# Antibody variants against stringent starvation protein A

The target is the GST C-terminal domain of the stringent starvation protein A homolog from Haemophilus ducreyi.

Target sequence: YPVLRGKSRLTMHRIEQDWYSLIDIVNKNPESKEAKKALSQLREEMLALGSVFAATSYFMSDEFSLVDCYIAPLLWRMHNLGVQFTGAGGKAIKAYMTKVFQRDSFSQSIGGSAPKHL

Starting antibody Fv, numbered sequentially along each chain: VH: EVQLLESGGGLVQPGGSLRLSCAASGFTFSSTAMSWVRQAPGKGLEWVSSISSSGGVTYYADSVKGRFTISRDNSKNTLYLQMNSLRAEDTAVYYCARRLTLLSEFLEQEPVWGQGTTVTVSS VL: QAVLTQPASLSASPGASASLTCTLRSGINVGIDDIYWYQQKPGSPPQYLLRYISDSDKQQGSGVPSRFSGSKDASANAGILLISGLQSEDEADYYCMINHNTDEVFGGGTKLTVL

The predicted pose of the binder on its target:
Amino acid sequence: YPVLRGKSRLTMHRIEQDWYSLIDIVNKNPESKEAKKALSQLREEMLALGSVFAATSYFMSDEFSLVDCYIAPLLWRMHNLGVQFTGAGGKAIKAYMTKVFQRDSFSQSIGGSAPKHL
Amino acid sequence: EVQLLESGGGLVQPGGSLRLSCAASGFTFSSTAMSWVRQAPGKGLEWVSSISSSGGVTYYADSVKGRFTISRDNSKNTLYLQMNSLRAEDTAVYYCARRLTLLSEFLEQEPVWGQGTTVTVSS
Amino acid sequence: QAVLTQPASLSASPGASASLTCTLRSGINVGIDDIYWYQQKPGSPPQYLLRYISDSDKQQGSGVPSRFSGSKDASANAGILLISGLQSEDEADYYCMINHNTDEVFGGGTKLTVL
């Protein structure tokens, strides 16, 4: 899967540009209309990827990879901000989140314990 | 099949208003960001505006900011562009398009364009 | 300074190859951006051809012949659309596009003539 690894490096830059920039809007003023809209957009885009999250054990691969190191903290921040993942897409995302948040490497990256169940 | 069909173009005087519509079919419209792109006669392509899948986030080119309003009705699978204070330089074919986003890449979606609707701003 | 610059016109013979360039403004690194390519024939909307960021991360549009391909020239800070085995039907306008911040930015277009 070297193709997925090459795509993952460029994809991580794009994830920072397109999705983490929305988190930055939330962090600047969490109670603003702009923050609420940014969270709503992120939620909609993650739910639209429900079939992608369901298709493989990790994001676009059956093996944990560098792209999961960018996707998992994004979802964790959305979870901590109170975003609810509903429907069939939400089920797939919650299963992914449960799996990746329990990894030792993820717990170390956030400086503490991850939730055992979501 | 994916289809986008624009309507609402026509002849309008400077300072006038016009509302464009785009009917979408063949894909899940409510999960898809959308754009308007225009092309003046004999000129290249110019991005005009984009809207998020929910309609909650909008972006505008500087040339139209404050005059144009993009919106959508997901229950009708329809995208809109309200154009106010029209000027001669707004004369163009207006295309409705599925916006190119990171989400489009992960879903392996291609850009899709409508056939266009012509707006002519002339005295 | 324009974000994307394309030559206004290019001519090539049937059966030859054409190399269409899309040069990014200084300060924008071609190596990290997806370059989208569109073909437009008179009286028709643009048609998606392909997307290219690297040889491992690219997409051919549905129904687009494999003789259309993308690449980049890092030393020129440019995306490249290569059309091999030119046919008369390839005569068209060609646009490149990038997503720059939240905007969609198009090049000025290149008119390809097949003589």

Every structure and binding outcome here comes from a computed model of the interface, not from measurement.

## Heavy F106N

Q: What happens when Phe106 in heavy CDR-H3 becomes asparagine?

A: Computed binding goes down. A large aromatic ring gives way to a small polar amide, but neither this variant nor its parent, the starting design, can be placed reliably on the target, so contacts cannot explain the drop.

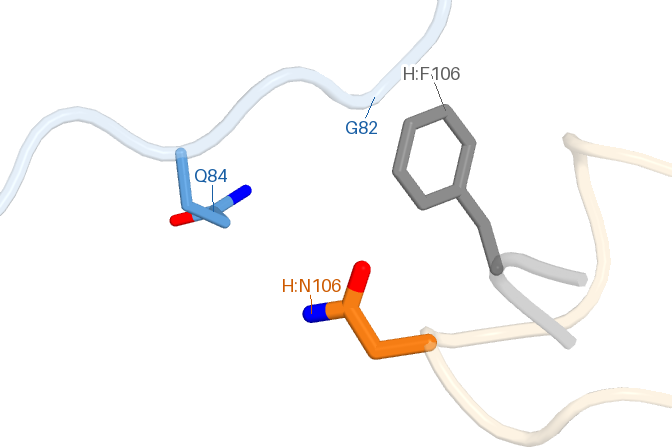
Heavy F106N near target Gly82 and Gln84, with the parent overlaid on the new pose, the old side chain gray, the new one orange and target residues blue. These views use one predicted model apiece and draw its polar contacts as dashes; the text goes by what most predictions agree on, which may be fewer bonds.

## Heavy S52G/V57E/L102H and light S54Y

Q: How does heavy S52G/V57E/L102H fare alongside light S54Y?

A: Predicted binding is reduced. CDR-H2 loses a hydroxyl and gains a charge, CDR-H3 trades leucine for a more polar ring, and CDR-L2 gains bulk. With the pose still uncertain, no single mutation can be blamed.

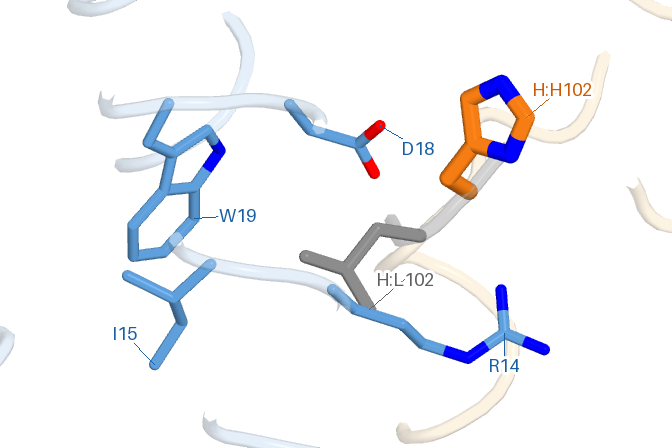
Heavy L102H beside target Arg14, Ile15, Asp18 and Trp19.

## Heavy S31Y/S53R and light I32Y/S54L

Q: What do the larger side chains of heavy S31Y/S53R and light I32Y/S54L do?

A: They reduce predicted binding. The extra bulk, spread over the first two CDRs of each chain, brings no dependable pose and hence no contacts to interpret.

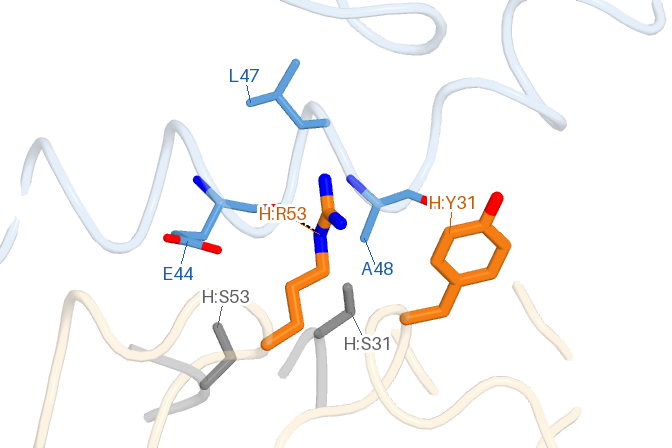
Heavy S31Y/S53R with target Glu44, Leu47 and Ala48.

## Heavy S53P/L102I/L107A and light H100Y

Q: What follows from heavy S53P/L102I/L107A with light H100Y?

A: Computed binding goes down. Proline restricts the CDR-H2 backbone, two CDR-H3 leucines are reshaped or shortened, and CDR-L3 gains a tyrosine. The antibody's placement remains unresolved, as does the cause.

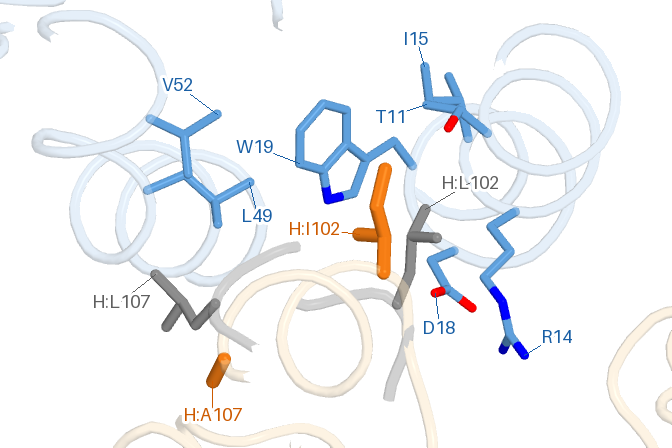
Heavy L102I/L107A with target Ile15, Trp19, Leu49 and Val52.

## Light I53Y

Q: How does tyrosine compare with Ile53 in light CDR-L2?

A: With tyrosine, predicted binding is reduced. The smaller aliphatic side chain may suit this position better, though neither model is certain enough to show why.

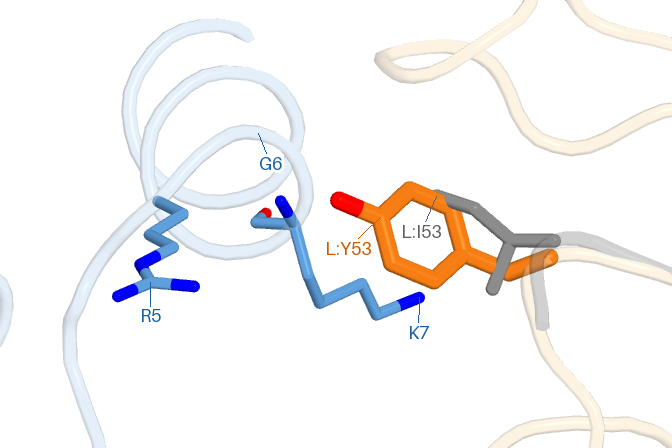
Light I53Y near target Arg5, Gly6 and Lys7, with the parent overlaid on the new pose.

## Heavy S53Y/S54G/L107F and light S56Y

Q: What is the effect of heavy S53Y/S54G/L107F plus light S56Y?

A: Computed binding goes down. Three new aromatic rings and a flexible glycine, across CDR-H2, CDR-H3 and CDR-L2, leave the binding mode undefined. The starting design remains the parent.

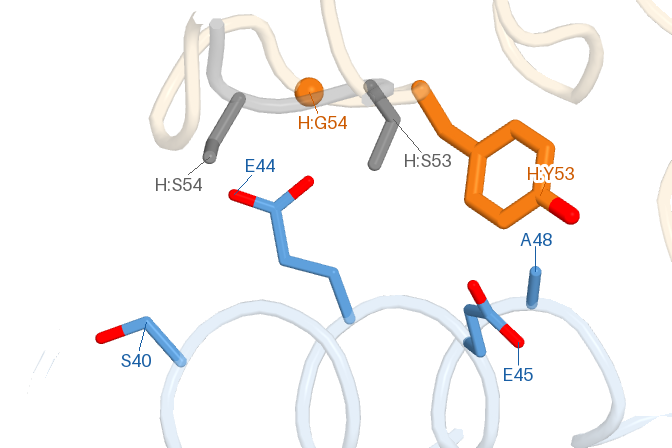
Heavy S53Y/S54G beside target Ser40, Glu44, Glu45 and Ala48.

## Heavy F106L

Q: What happens when heavy Phe106 becomes leucine?

A: Predicted binding is improved, and this variant becomes the parent. The antibody now takes a defined pose, with heavy Leu106 against target Leu49 in a helix and Met60 in a loop. Since asparagine does worse than phenylalanine and leucine does better, this patch seems to favor a hydrophobic side chain less bulky than a ring.

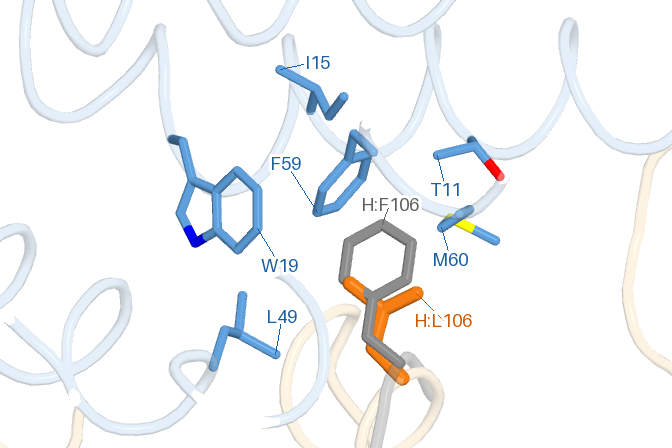
Heavy F106L among target Ile15, Trp19, Leu49, Phe59 and Met60.

## Heavy G56A and light D57N

Q: How does the new parent respond to heavy G56A and light D57N?

A: Computed binding goes up, and both mutations carry forward. In CDR-H2, heavy Gly56 only grazes target Lys37, whereas alanine rests against Lys37 and Ala38. Nearby, heavy Ser54 gains a hydrogen bond to the target Lys37 backbone and contacts with Lys37 and Gln41.

Light Asn57 makes less contact with target Lys7 than aspartate does. The added methyl group therefore looks the likelier contributor, but neither mutation is tested alone.

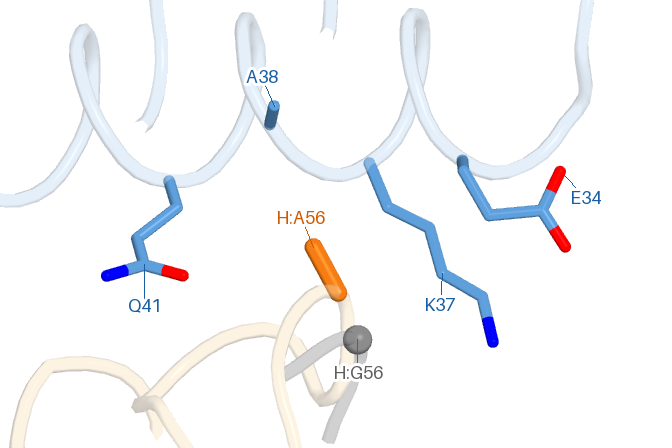
Heavy G56A with target Glu34, Lys37, Ala38 and Gln41.

## Heavy L102Y/L106I

Q: What comes of heavy L102Y/L106I in CDR-H3?

A: Predicted binding is greatly reduced, and the pose becomes uncertain. In the parent, heavy Leu102 nestles against target Arg14, Ile15 and Trp19 while its backbone hydrogen-bonds to Asp18, and heavy Leu106 meets target Leu49 and Met60. Tyrosine may be too large for the first site, or isoleucine's branch near the backbone may fit the second poorly. Either could account for the loss.

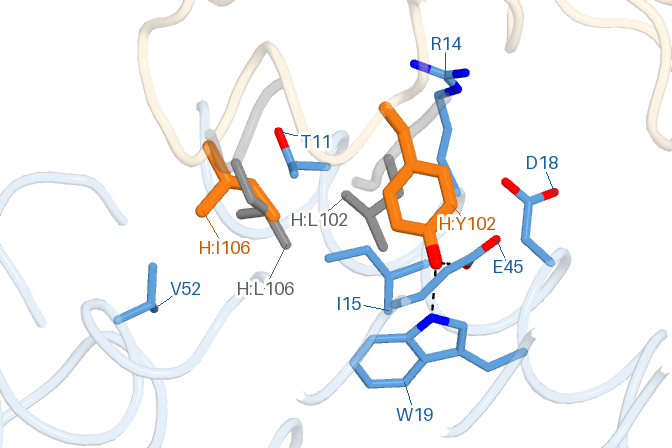
Heavy L102Y/L106I near target Arg14, Ile15, Asp18 and Trp19.

## Heavy L106R/L107K

Q: How do the two positive charges of heavy L106R/L107K fare?

A: Computed binding goes down sharply. The parent's two leucines cover target Ala48, Leu49 and Met60, while the variant has no reliable placement. Burying charges against this nonpolar surface is probably costly, since it offers nothing to replace the water they would shed.

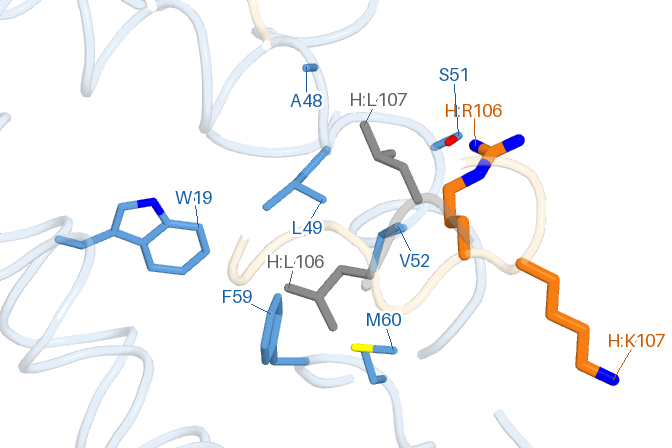
Heavy L106R/L107K overlaid on the parent's pose, near target Ala48, Leu49, Val52 and Met60.

## Heavy A56Y and light I32W

Q: What do aromatic rings do in heavy A56Y and light I32W?

A: Predicted binding is much reduced. Heavy Tyr56 keeps contact with target Lys37 and reaches Ile25 and Glu34, but leaves Ala38. In CDR-L1, light Trp32 lies against target Gly6 and Arg9 instead of Leu10.

Meanwhile, heavy Ser52 loses its hydrogen bond to target Gln41, and heavy Ser54 loses its hydrogen bond and packing with target Lys37. One or both rings may push CDR-H2 out of its close fit.

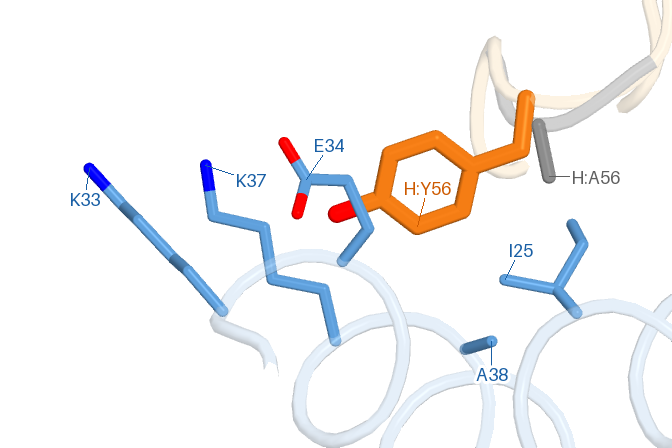
Heavy A56Y near target Ile25, Glu34 and Lys37, with the parent overlaid on the new pose.

## Heavy S52R/A56G and light I32S/N57D

Q: What results from heavy S52R/A56G together with light I32S/N57D?

A: Computed binding goes up, making this variant the parent. Where heavy Ser52 only hydrogen-bonds to target Gln41, arginine forms a salt bridge with target Glu45, hydrogen-bonds to the Asp18 backbone and lies along Leu22 and Gln41. Its long stem and charged tip appear well suited to spanning these helical positions. Heavy Ser53 also gains hydrogen bonds to target Gln41, and heavy Val57 meets target Leu22.

Heavy Gly56 and light Asp57 are the starting residues again: CDR-H2 largely lets go of target Lys37, and fuller contact with target Lys7 returns. Light Ser32 touches target His13 in place of Leu10. This variant alone cannot apportion the gain among its mutations.

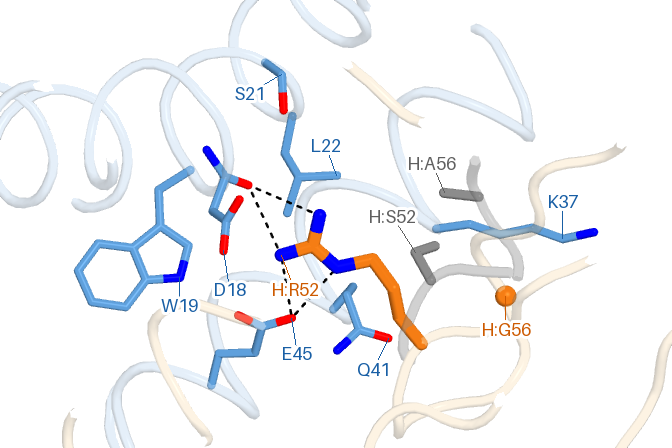
Heavy S52R/A56G with target Asp18, Leu22, Lys37, Gln41 and Glu45.

## Heavy R52S

Q: What if heavy Arg52 alone returns to serine?

A: Predicted binding is strongly reduced, and the pose is no longer well defined. Serine lacks the charge and reach to link target Asp18 and Glu45, which probably explains why this parent depends on arginine. The variant also differs from the earlier heavy F106L parent only by light I32S, suggesting that this mutation is no help by itself.

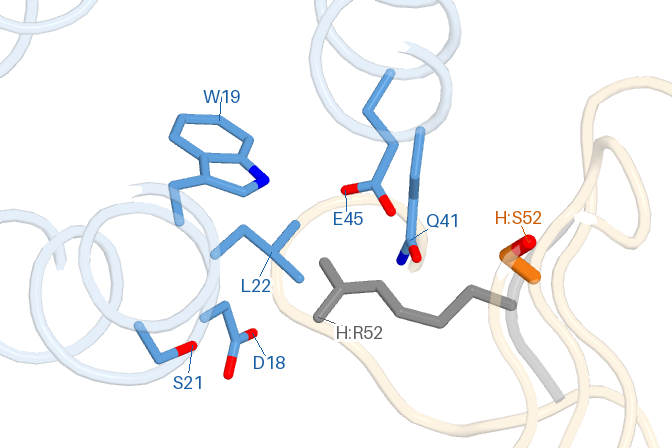
Heavy R52S beside target Asp18, Leu22, Gln41 and Glu45.

## Heavy S31A/R52Y and light I53V/D57R

Q: How does heavy S31A/R52Y fare with light I53V/D57R?

A: Computed binding goes down steeply, and the antibody shifts on the target. Heavy Tyr52 still contacts target Gln41 and Glu45, but lacks the salt bridge and the links to Asp18 and Leu22. Heavy Ser53 and Ser54 lose hydrogen bonds to target Gln41, while CDR-H2 picks up target Ser40 and Glu44. Heavy Ala31, like serine, only brushes target Ala48.

The shorter light Val53 loses target Leu10. Light Arg57 leaves target Lys7 and hydrogen-bonds to His13 and Gln17, but sits near the positive Arg14. Lost contacts and charge repulsion may both contribute.

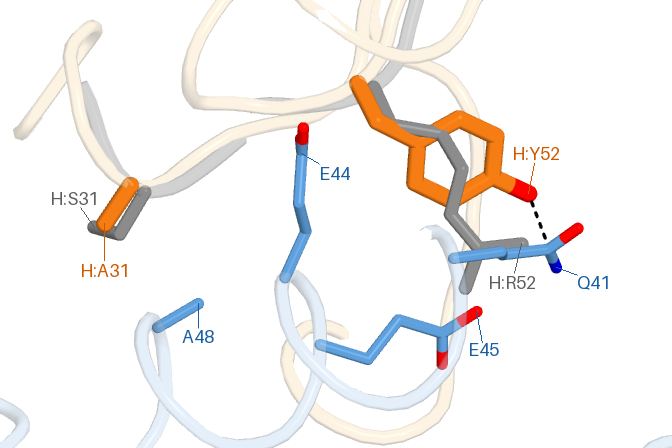
Heavy S31A/R52Y near target Gln41, Glu44, Glu45 and Ala48, with the parent overlaid on the new pose.

## Heavy S52R/F106L and light I32S

The best design overall carries these three mutations relative to the start. Its predicted binding is greatly improved, and its interface is modelled with moderate confidence.

Final sequences: VH: EVQLLESGGGLVQPGGSLRLSCAASGFTFSSTAMSWVRQAPGKGLEWVSSIRSSGGVTYYADSVKGRFTISRDNSKNTLYLQMNSLRAEDTAVYYCARRLTLLSELLEQEPVWGQGTTVTVSS VL: QAVLTQPASLSASPGASASLTCTLRSGINVGSDDIYWYQQKPGSPPQYLLRYISDSDKQQGSGVPSRFSGSKDASANAGILLISGLQSEDEADYYCMINHNTDEVFGGGTKLTVL

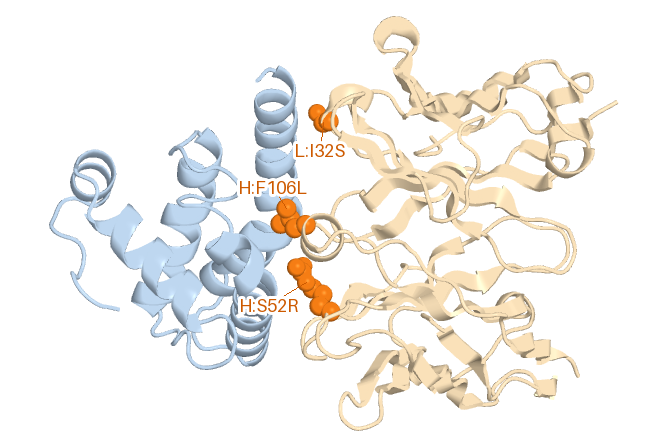
The whole complex, target pale blue and antibody pale orange, with heavy S52R/F106L and light I32S as orange spheres.

## What this target wants from a binder

The predictions favor medium-sized aliphatic side chains in CDR-H3. Heavy Leu106 on target Leu49 and Met60 has the clearest support. Heavy Leu103 and Leu107 join it around target Leu49, and heavy Leu102 sits against target Ile15 and Trp19.

In CDR-H2, they favor heavy Arg52 reaching target Glu45 and the Asp18 backbone, with the small heavy Ser53 and Ser54 hydrogen-bonding to target Gln41. Light Ile53, on target Leu10, is preferred to tyrosine. Heavy Glu105 and light Asp34 form modelled salt bridges with target Arg14, though no variant tests them.

The predictions disfavor polar or charged residues at the Leu49 patch of the target. On the weaker evidence of combined mutations, they also disfavor rings at heavy positions 52, 56 and 102 or light position 32, and positive charge near target Arg14.